Engineer: This site on a bacterial FAS1-like dehydratase domain-containing protein poses a mixed chemical problem: an exposed strand edge offers backbone hydrogen bonds, while hydrophobic patches beside it lie among charged side chains.

The target is MDELTFSEEVKGKWGEWIEEDFCSKDVERFLLAIREENIDEYIKNKIIPPTFFTCFRKGRPDHGVKGFRTFLHAEQEYEFFSFPDYGERIRYRTRVADIYEKVSKRTGRKMVFVVFETEYYSVRDGRLLCIAKATLVFM

The starting 67-residue minibinder is MTIKIKFRYDPDKLTYKVRVSAKFGDDDEITIEKTVKLDSDFQDAIRGANGPDAAAILKQFKKKENS

Predicted starting complex, target first:
Amino acid sequence: MDELTFSEEVKGKWGEWIEEDFCSKDVERFLLAIREENIDEYIKNKIIPPTFFTCFRKGRPDHGVKGFRTFLHAEQEYEFFSFPDYGERIRYRTRVADIYEKVSKRTGRKMVFVVFETEYYSVRDGRLLCIAKATLVFM
Amino acid sequence: MTIKIKFRYDPDKLTYKVRVSAKFGDDDEITIEKTVKLDSDFQDAIRGANGPDAAAILKQFKKKENS
């Protein structure tokens, strides 16, 4: 419990830009893997399933939390401003947007929260596609 | 026009709550909320939360873009 440490120095520092693309086959494979029942609806209408963006997680900066025994993914948020076309190249970068501690009222254990924020852009025209936030809890 | 999707895990109940909100112009707003029991990794559960309701919202979103 008292072994859990972190530093606020990581806060706000962007990781490297990552560029990736995807095609209809990548989207179809994702939908099959998650057992989506409406795969044809997505592919036929060229709709990007929003949670497909969980696949773009490279380049996360080191969160710097020490002394934890486990962690969990407590929260995930996506805000979409636009969607890329199939095959469109995207670029994204991630930062630790927030890091803080809480003590669980239920267990008395210290927890450290890390919020990763990722911004996704189109390489083609520079438009903002998505802002994603992932909250991890270390304990 | 924006779409917001939020997932929150409840480790005590082993459930997650997903909320999908979409705003289409002035007055067209759709909100869908589900609570799902977690029988697997939360990351896998996030990946699988699109479902038919999300597809319907996205189809409507794309339709309005083309009009």

Analyst: All structures and binding outcomes here are computed predictions, not measurements. The binder's first strand pairs with the target's edge from Ala74 to Phe80, and its two helices cover the neighboring surface. Substitutions are always in the binder, made on the best design so far, the working design.

Engineer: Does tryptophan in place of Ile5, with threonine in place of Phe7, outperform the start?

Analyst: No, it is predicted to underperform. The original first-strand residues rest on target Pro50, Thr51, Gln76 and Tyr78. No reliable binding arrangement emerges for the variant, so neither substitution can be singled out.

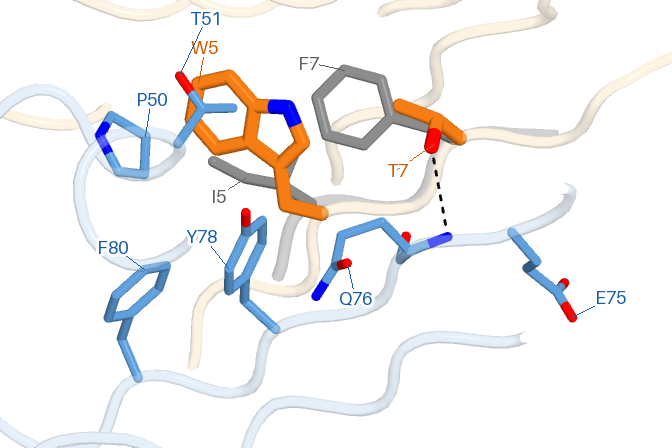
Tryptophan in place of Ile5 and threonine in place of Phe7 near target Pro50 and Tyr78, with old side chains gray, new ones orange and target residues blue. The close-ups each come from a single predicted structure, whose polar contacts are dashed; the discussion ignores those that don't recur across predictions.

Engineer: Does glutamate in place of Arg8 make a stronger binder?

Analyst: Yes, stronger in the prediction, and it becomes the working design. The contacts don't explain why: this strand position trades a salt bridge with target Glu75 for a like-charge approach, although binder Ile46 gains contact with target Ile34.

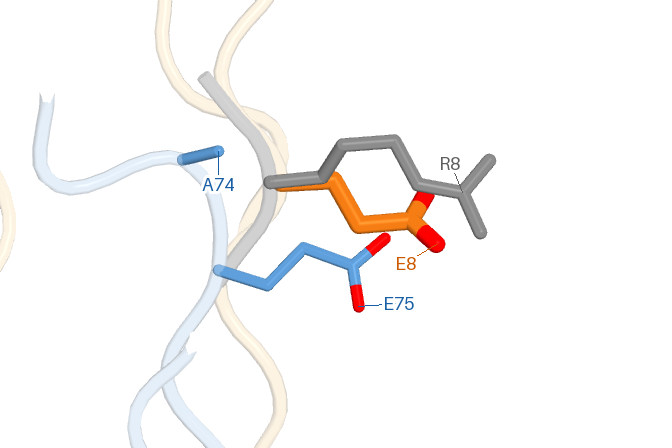
Glutamate in place of Arg8, beside target Glu75.

Engineer: Gain, loss or neutral: valine in place of Ile5 and leucine in place of Phe61?

Analyst: A predicted loss. Ile5 lies against target Pro50 and Tyr78, and second-helix Phe61 against target Phe81 and Phe83. Smaller side chains may cover these poorly, but the variant's placement is too uncertain to tell.

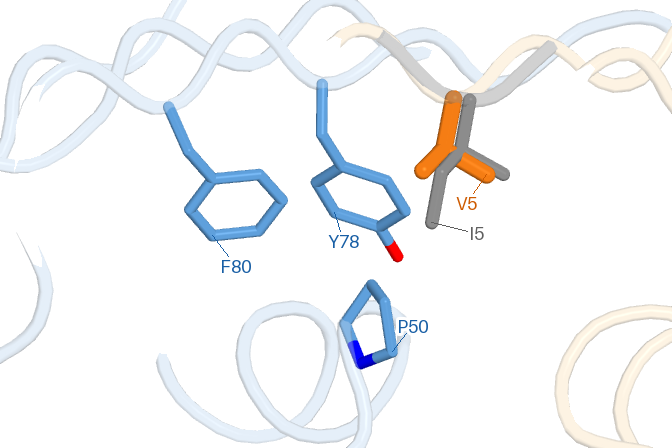
Valine in place of Ile5, near target Pro50 and Tyr78.

Engineer: Does histidine in place of Gln43, with isoleucine in place of Leu58, outperform the working design?

Analyst: No, they are predicted to perform alike, so neither substitution stays. Either first-helix residue at 43 only grazes target Ile34. Second-helix Ile58 preserves hydrophobic contact with target Pro50 and Phe83 and adds Ile47, without evident benefit.

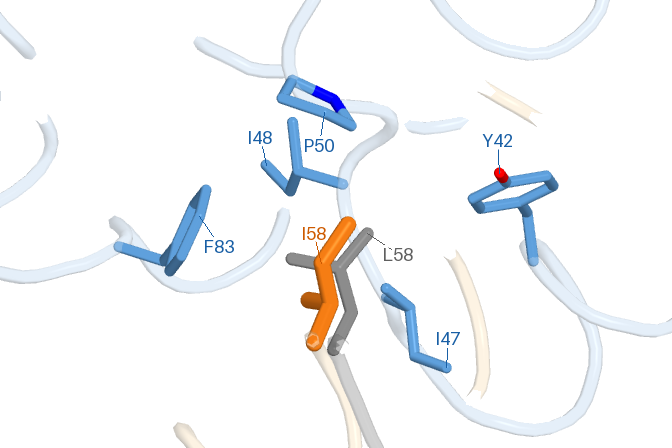
Isoleucine in place of Leu58, near target Ile47, Pro50 and Phe83.

Engineer: Is binding stronger with tryptophan in place of Tyr16 and leucine in place of Asn50?

Analyst: No, computed binding is equivalent, and the working design stands. On the second strand, Trp16 exchanges a hydrogen bond to target His73's backbone for packing against His73 and Ala74. In the loop, Leu50 loses asparagine's hydrogen bonds to target Tyr42 and Thr51. The effects may cancel.

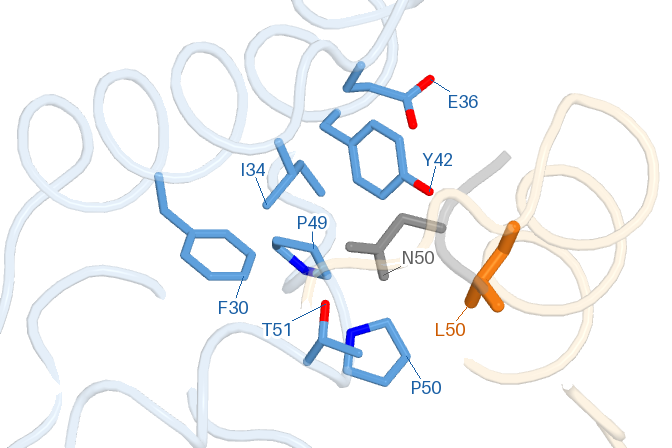
Leucine in place of Asn50, near target Tyr42 and Thr51.

Engineer: How would you label leucine in place of Ala55 with glutamine in place of Glu65?

Analyst: A predicted gain, and both second-helix substitutions carry forward. Leu55 keeps alanine's contacts with target Glu41 and Tyr42 and reaches hydrophobic Ile47. Gln65 retains the hydrogen bond to target Ser82 and adds one to Phe83's backbone, plausibly because an amide can donate as well as accept. Either could be responsible.

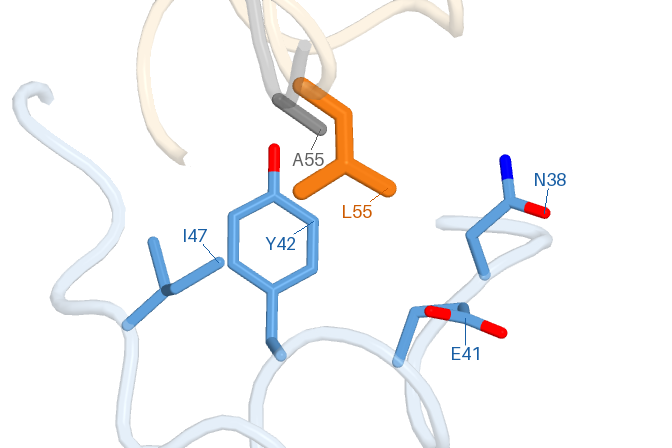
Leucine in place of Ala55, near target Tyr42 and Ile47.

Engineer: Does arginine in place of Glu8, with alanine in place of Arg47, do better?

Analyst: No, the predictions are alike, so both are set aside. Arg8 restores the salt bridge to target Glu75. First-helix Ala47 removes a like charge near target Arg35, but forfeits packing there and a hydrogen bond to target Ile34's backbone.

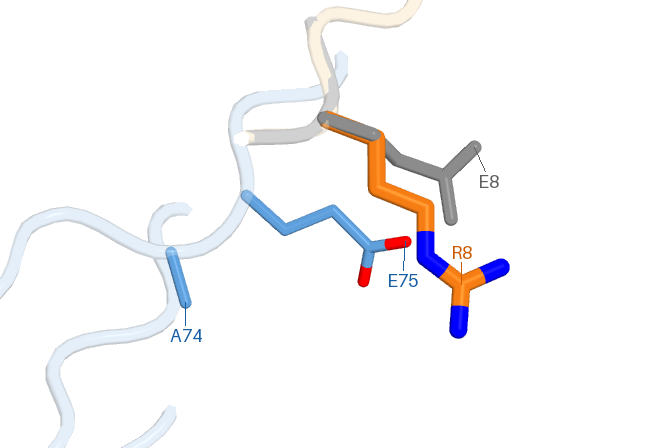
Arginine in place of Glu8, beside target Glu75.

Engineer: Is the design stronger with tyrosine in place of Leu55 and phenylalanine in place of Gln65?

Analyst: No, modelled binding is weaker. Tyr55 gives up target Glu41 and hydrogen-bonds to Asn45. Phe65 touches target Ser82, but its ring cannot replace glutamine's hydrogen bonds, which may contribute to the decline.

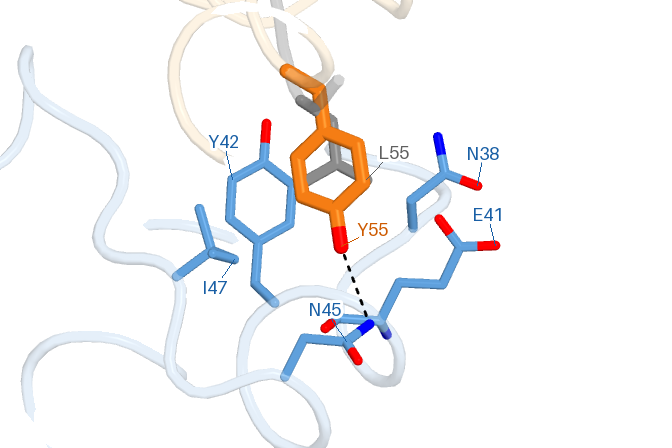
Tyrosine in place of Leu55, near target Glu41 and Asn45.

Engineer: On the current working design, what label fits valine in place of Ile5 with leucine in place of Phe61?

Analyst: A large predicted loss. Val5 still touches target Pro50 and pairs with Tyr78, whereas Leu61 loses its hold on target Phe83. Binder Gln65 also loses its bond to target Ser82. That suggests trouble at the helix, though neither substitution is isolated.

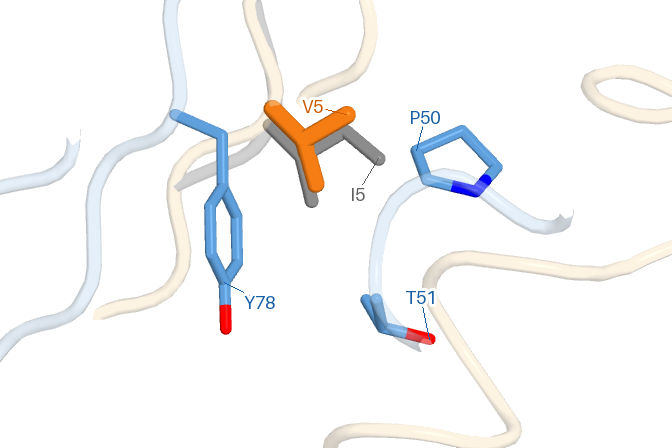
Valine in place of Ile5, near target Pro50, Thr51 and Tyr78.

Engineer: Does methionine in place of Ile5, with leucine in place of Phe61, outperform the working design?

Analyst: No, it is expected to underperform. Met5 keeps the strand pairing and reaches target Phe80, but Leu61 again leaves target Phe83. Extra strand packing apparently cannot compensate.

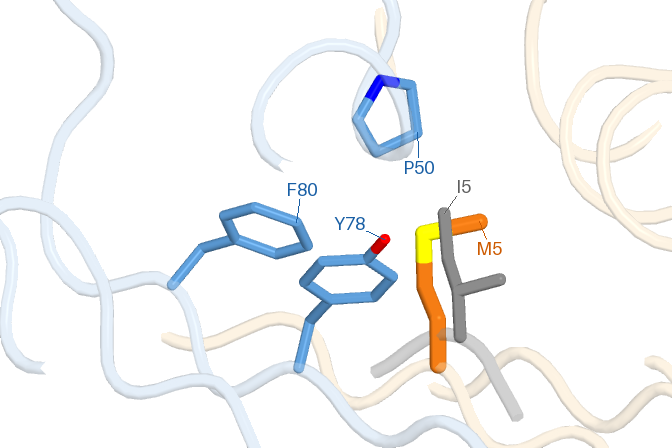
Methionine in place of Ile5, near target Pro50 and Phe80.

Engineer: Is binding stronger with asparagine in place of Ile5, valine in place of Asn50 and histidine in place of Lys62?

Analyst: No, it is predicted to be far weaker, with no dependable pose. Asparagine puts a polar group where isoleucine meets target Pro50. The other substitutions may disrupt hydrogen bonds from Asn50 to target Thr51 and from second-helix Lys62 to target Lys46's backbone.

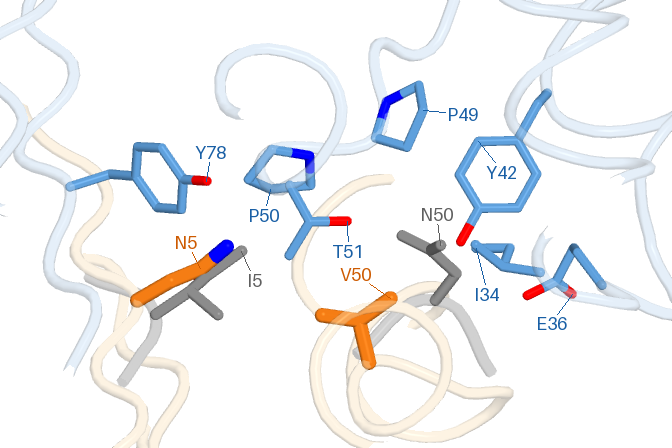
Asparagine in place of Ile5 and valine in place of Asn50, near target Pro50 and Thr51.

Engineer: Gain, loss or neutral: tryptophan in place of Tyr16 and isoleucine in place of Ala54?

Analyst: A large predicted gain, and both stay. Trp16 rests on target Ala74 instead of bonding to His73's backbone. Position 54, in the second helix, has no lasting target contact before or after. Isoleucine might support the binder's fold, but the contacts don't explain so large a change.

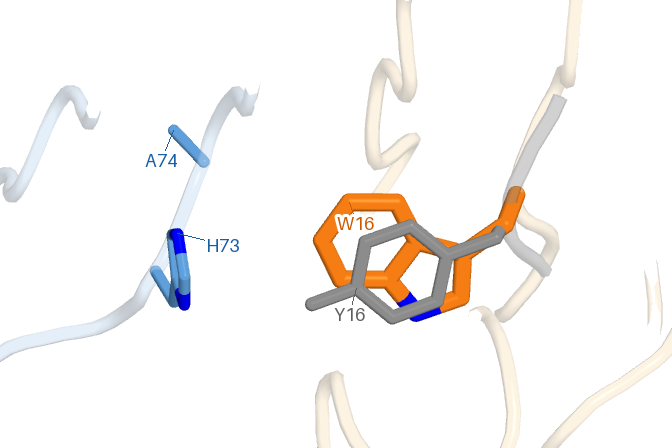
Tryptophan in place of Tyr16, near target His73 and Ala74.

Engineer: Do arginine in place of Glu8, glutamine in place of Phe42 and lysine in place of Gln60 outperform that?

Analyst: Yes, in the prediction, and all three carry forward. Arg8 regains its salt bridge with target Glu75. First-helix Gln42 gives up target Gln76 but stays against His73 and hydrogen-bonds to its backbone. Second-helix position 60 remains off the interface. Better polar pairing may explain the shared gain.

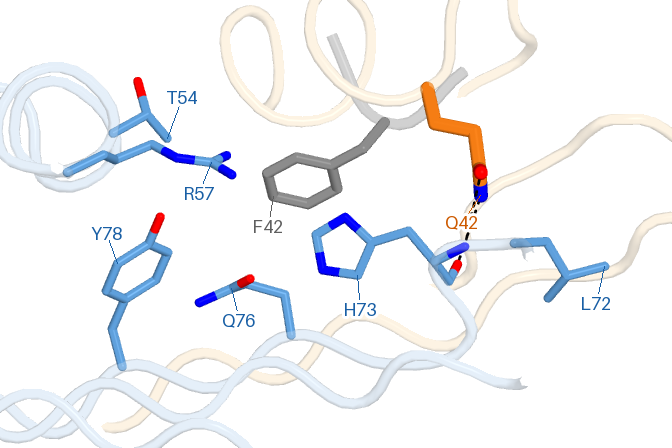
Glutamine in place of Phe42, near target His73 and Gln76.

Engineer: Does threonine in place of Lys6, with leucine in place of Phe61, bind more strongly?

Analyst: No, computed binding is far weaker. First-strand Thr6 settles against target Glu77, which lysine only brushes. Leu61 keeps target Phe83 but loses Phe81 and Ser82, suggesting that a broad aromatic ring covers this loop better.

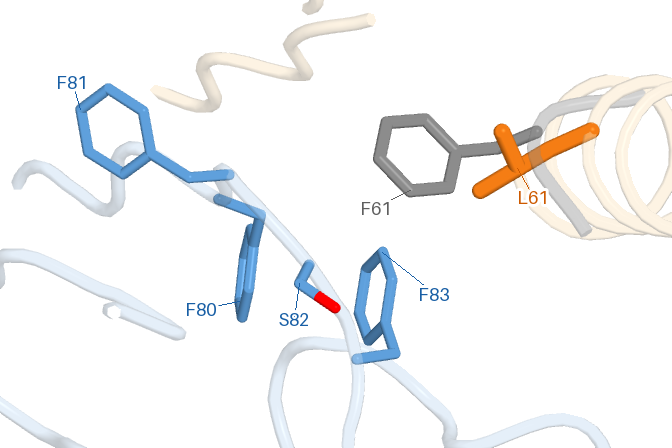
Leucine in place of Phe61, near target Phe81, Ser82 and Phe83.

Engineer: How would you label valine in place of Ile5, threonine in place of Lys6 and arginine in place of Pro52?

Analyst: A large predicted loss. Val5 shifts from target Pro50 to Phe80, and Thr6 leans on target Glu75. Second-helix Arg52 makes a new salt bridge with target Glu36, while binder Asn50 loses its hydrogen bond there. The new pairing may displace a useful one.

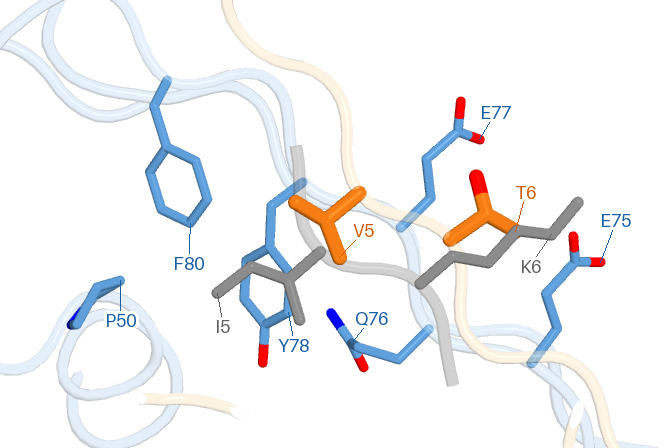
Valine in place of Ile5 and threonine in place of Lys6, near target Pro50, Glu75 and Phe80.

Engineer: Does methionine in place of Phe7, with isoleucine in place of Asp44, outperform the working design?

Analyst: No, they are predicted to perform alike, and neither substitution stays. Flexible, hydrophobic Met7 reproduces phenylalanine's contacts with target Thr51, Gln76 and Tyr78. First-helix position 44 has no persistent target contact either way.

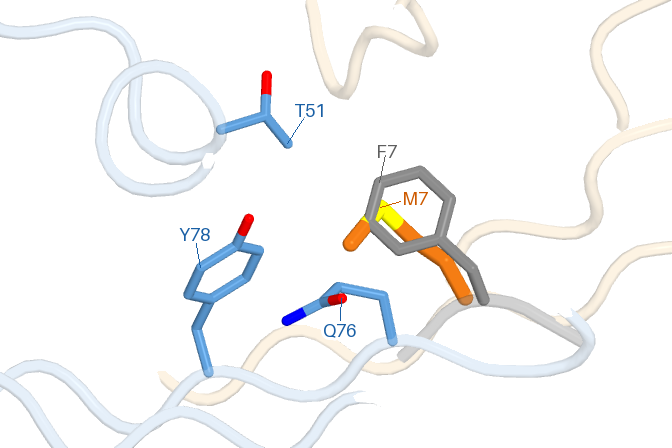
Methionine in place of Phe7, near target Thr51, Gln76 and Tyr78.

Engineer: Which design is best overall?

Analyst: The one carrying Trp16, Gln42, Ile54, Leu55, Lys60 and Gln65, with Arg8 restored. It is predicted to bind far better than the start, with a confidently modelled interface.

Its sequence is MTIKIKFRYDPDKLTWKVRVSAKFGDDDEITIEKTVKLDSDQQDAIRGANGPDILAILKKFKKKQNS

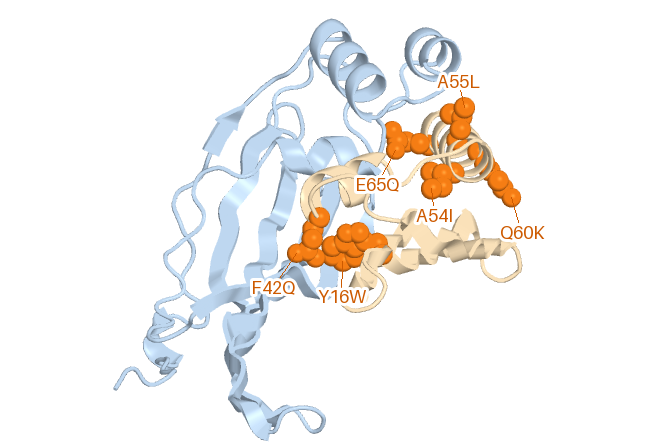
The final complex, with the target pale blue, the binder pale orange and side chains that differ from the start as orange spheres.

Engineer: What does this target want from a binder?

Analyst: The predictions favor a strand whose positions 3, 5, 7 and 9 pair with the backbone of target Phe80, Tyr78, Gln76 and Ala74. Isoleucine suits binder position 5, and phenylalanine or methionine suits 7. Charge preference at 8 remains unsettled.

On the second helix, they favor hydrophobic side chains at 55 and 58 near target Tyr42, Ile47 and Pro50, and phenylalanine at 61 against target Phe81 and Phe83. Around these, binder amides at 42, 50 and 65 supply hydrogen bonds, and Trp16 is favored together with Ile54.

They argue against shrinking binder Phe61, replacing Ile5, or putting aromatic rings at both 55 and 65, although those substitutions always come in combination, so their individual costs remain uncertain.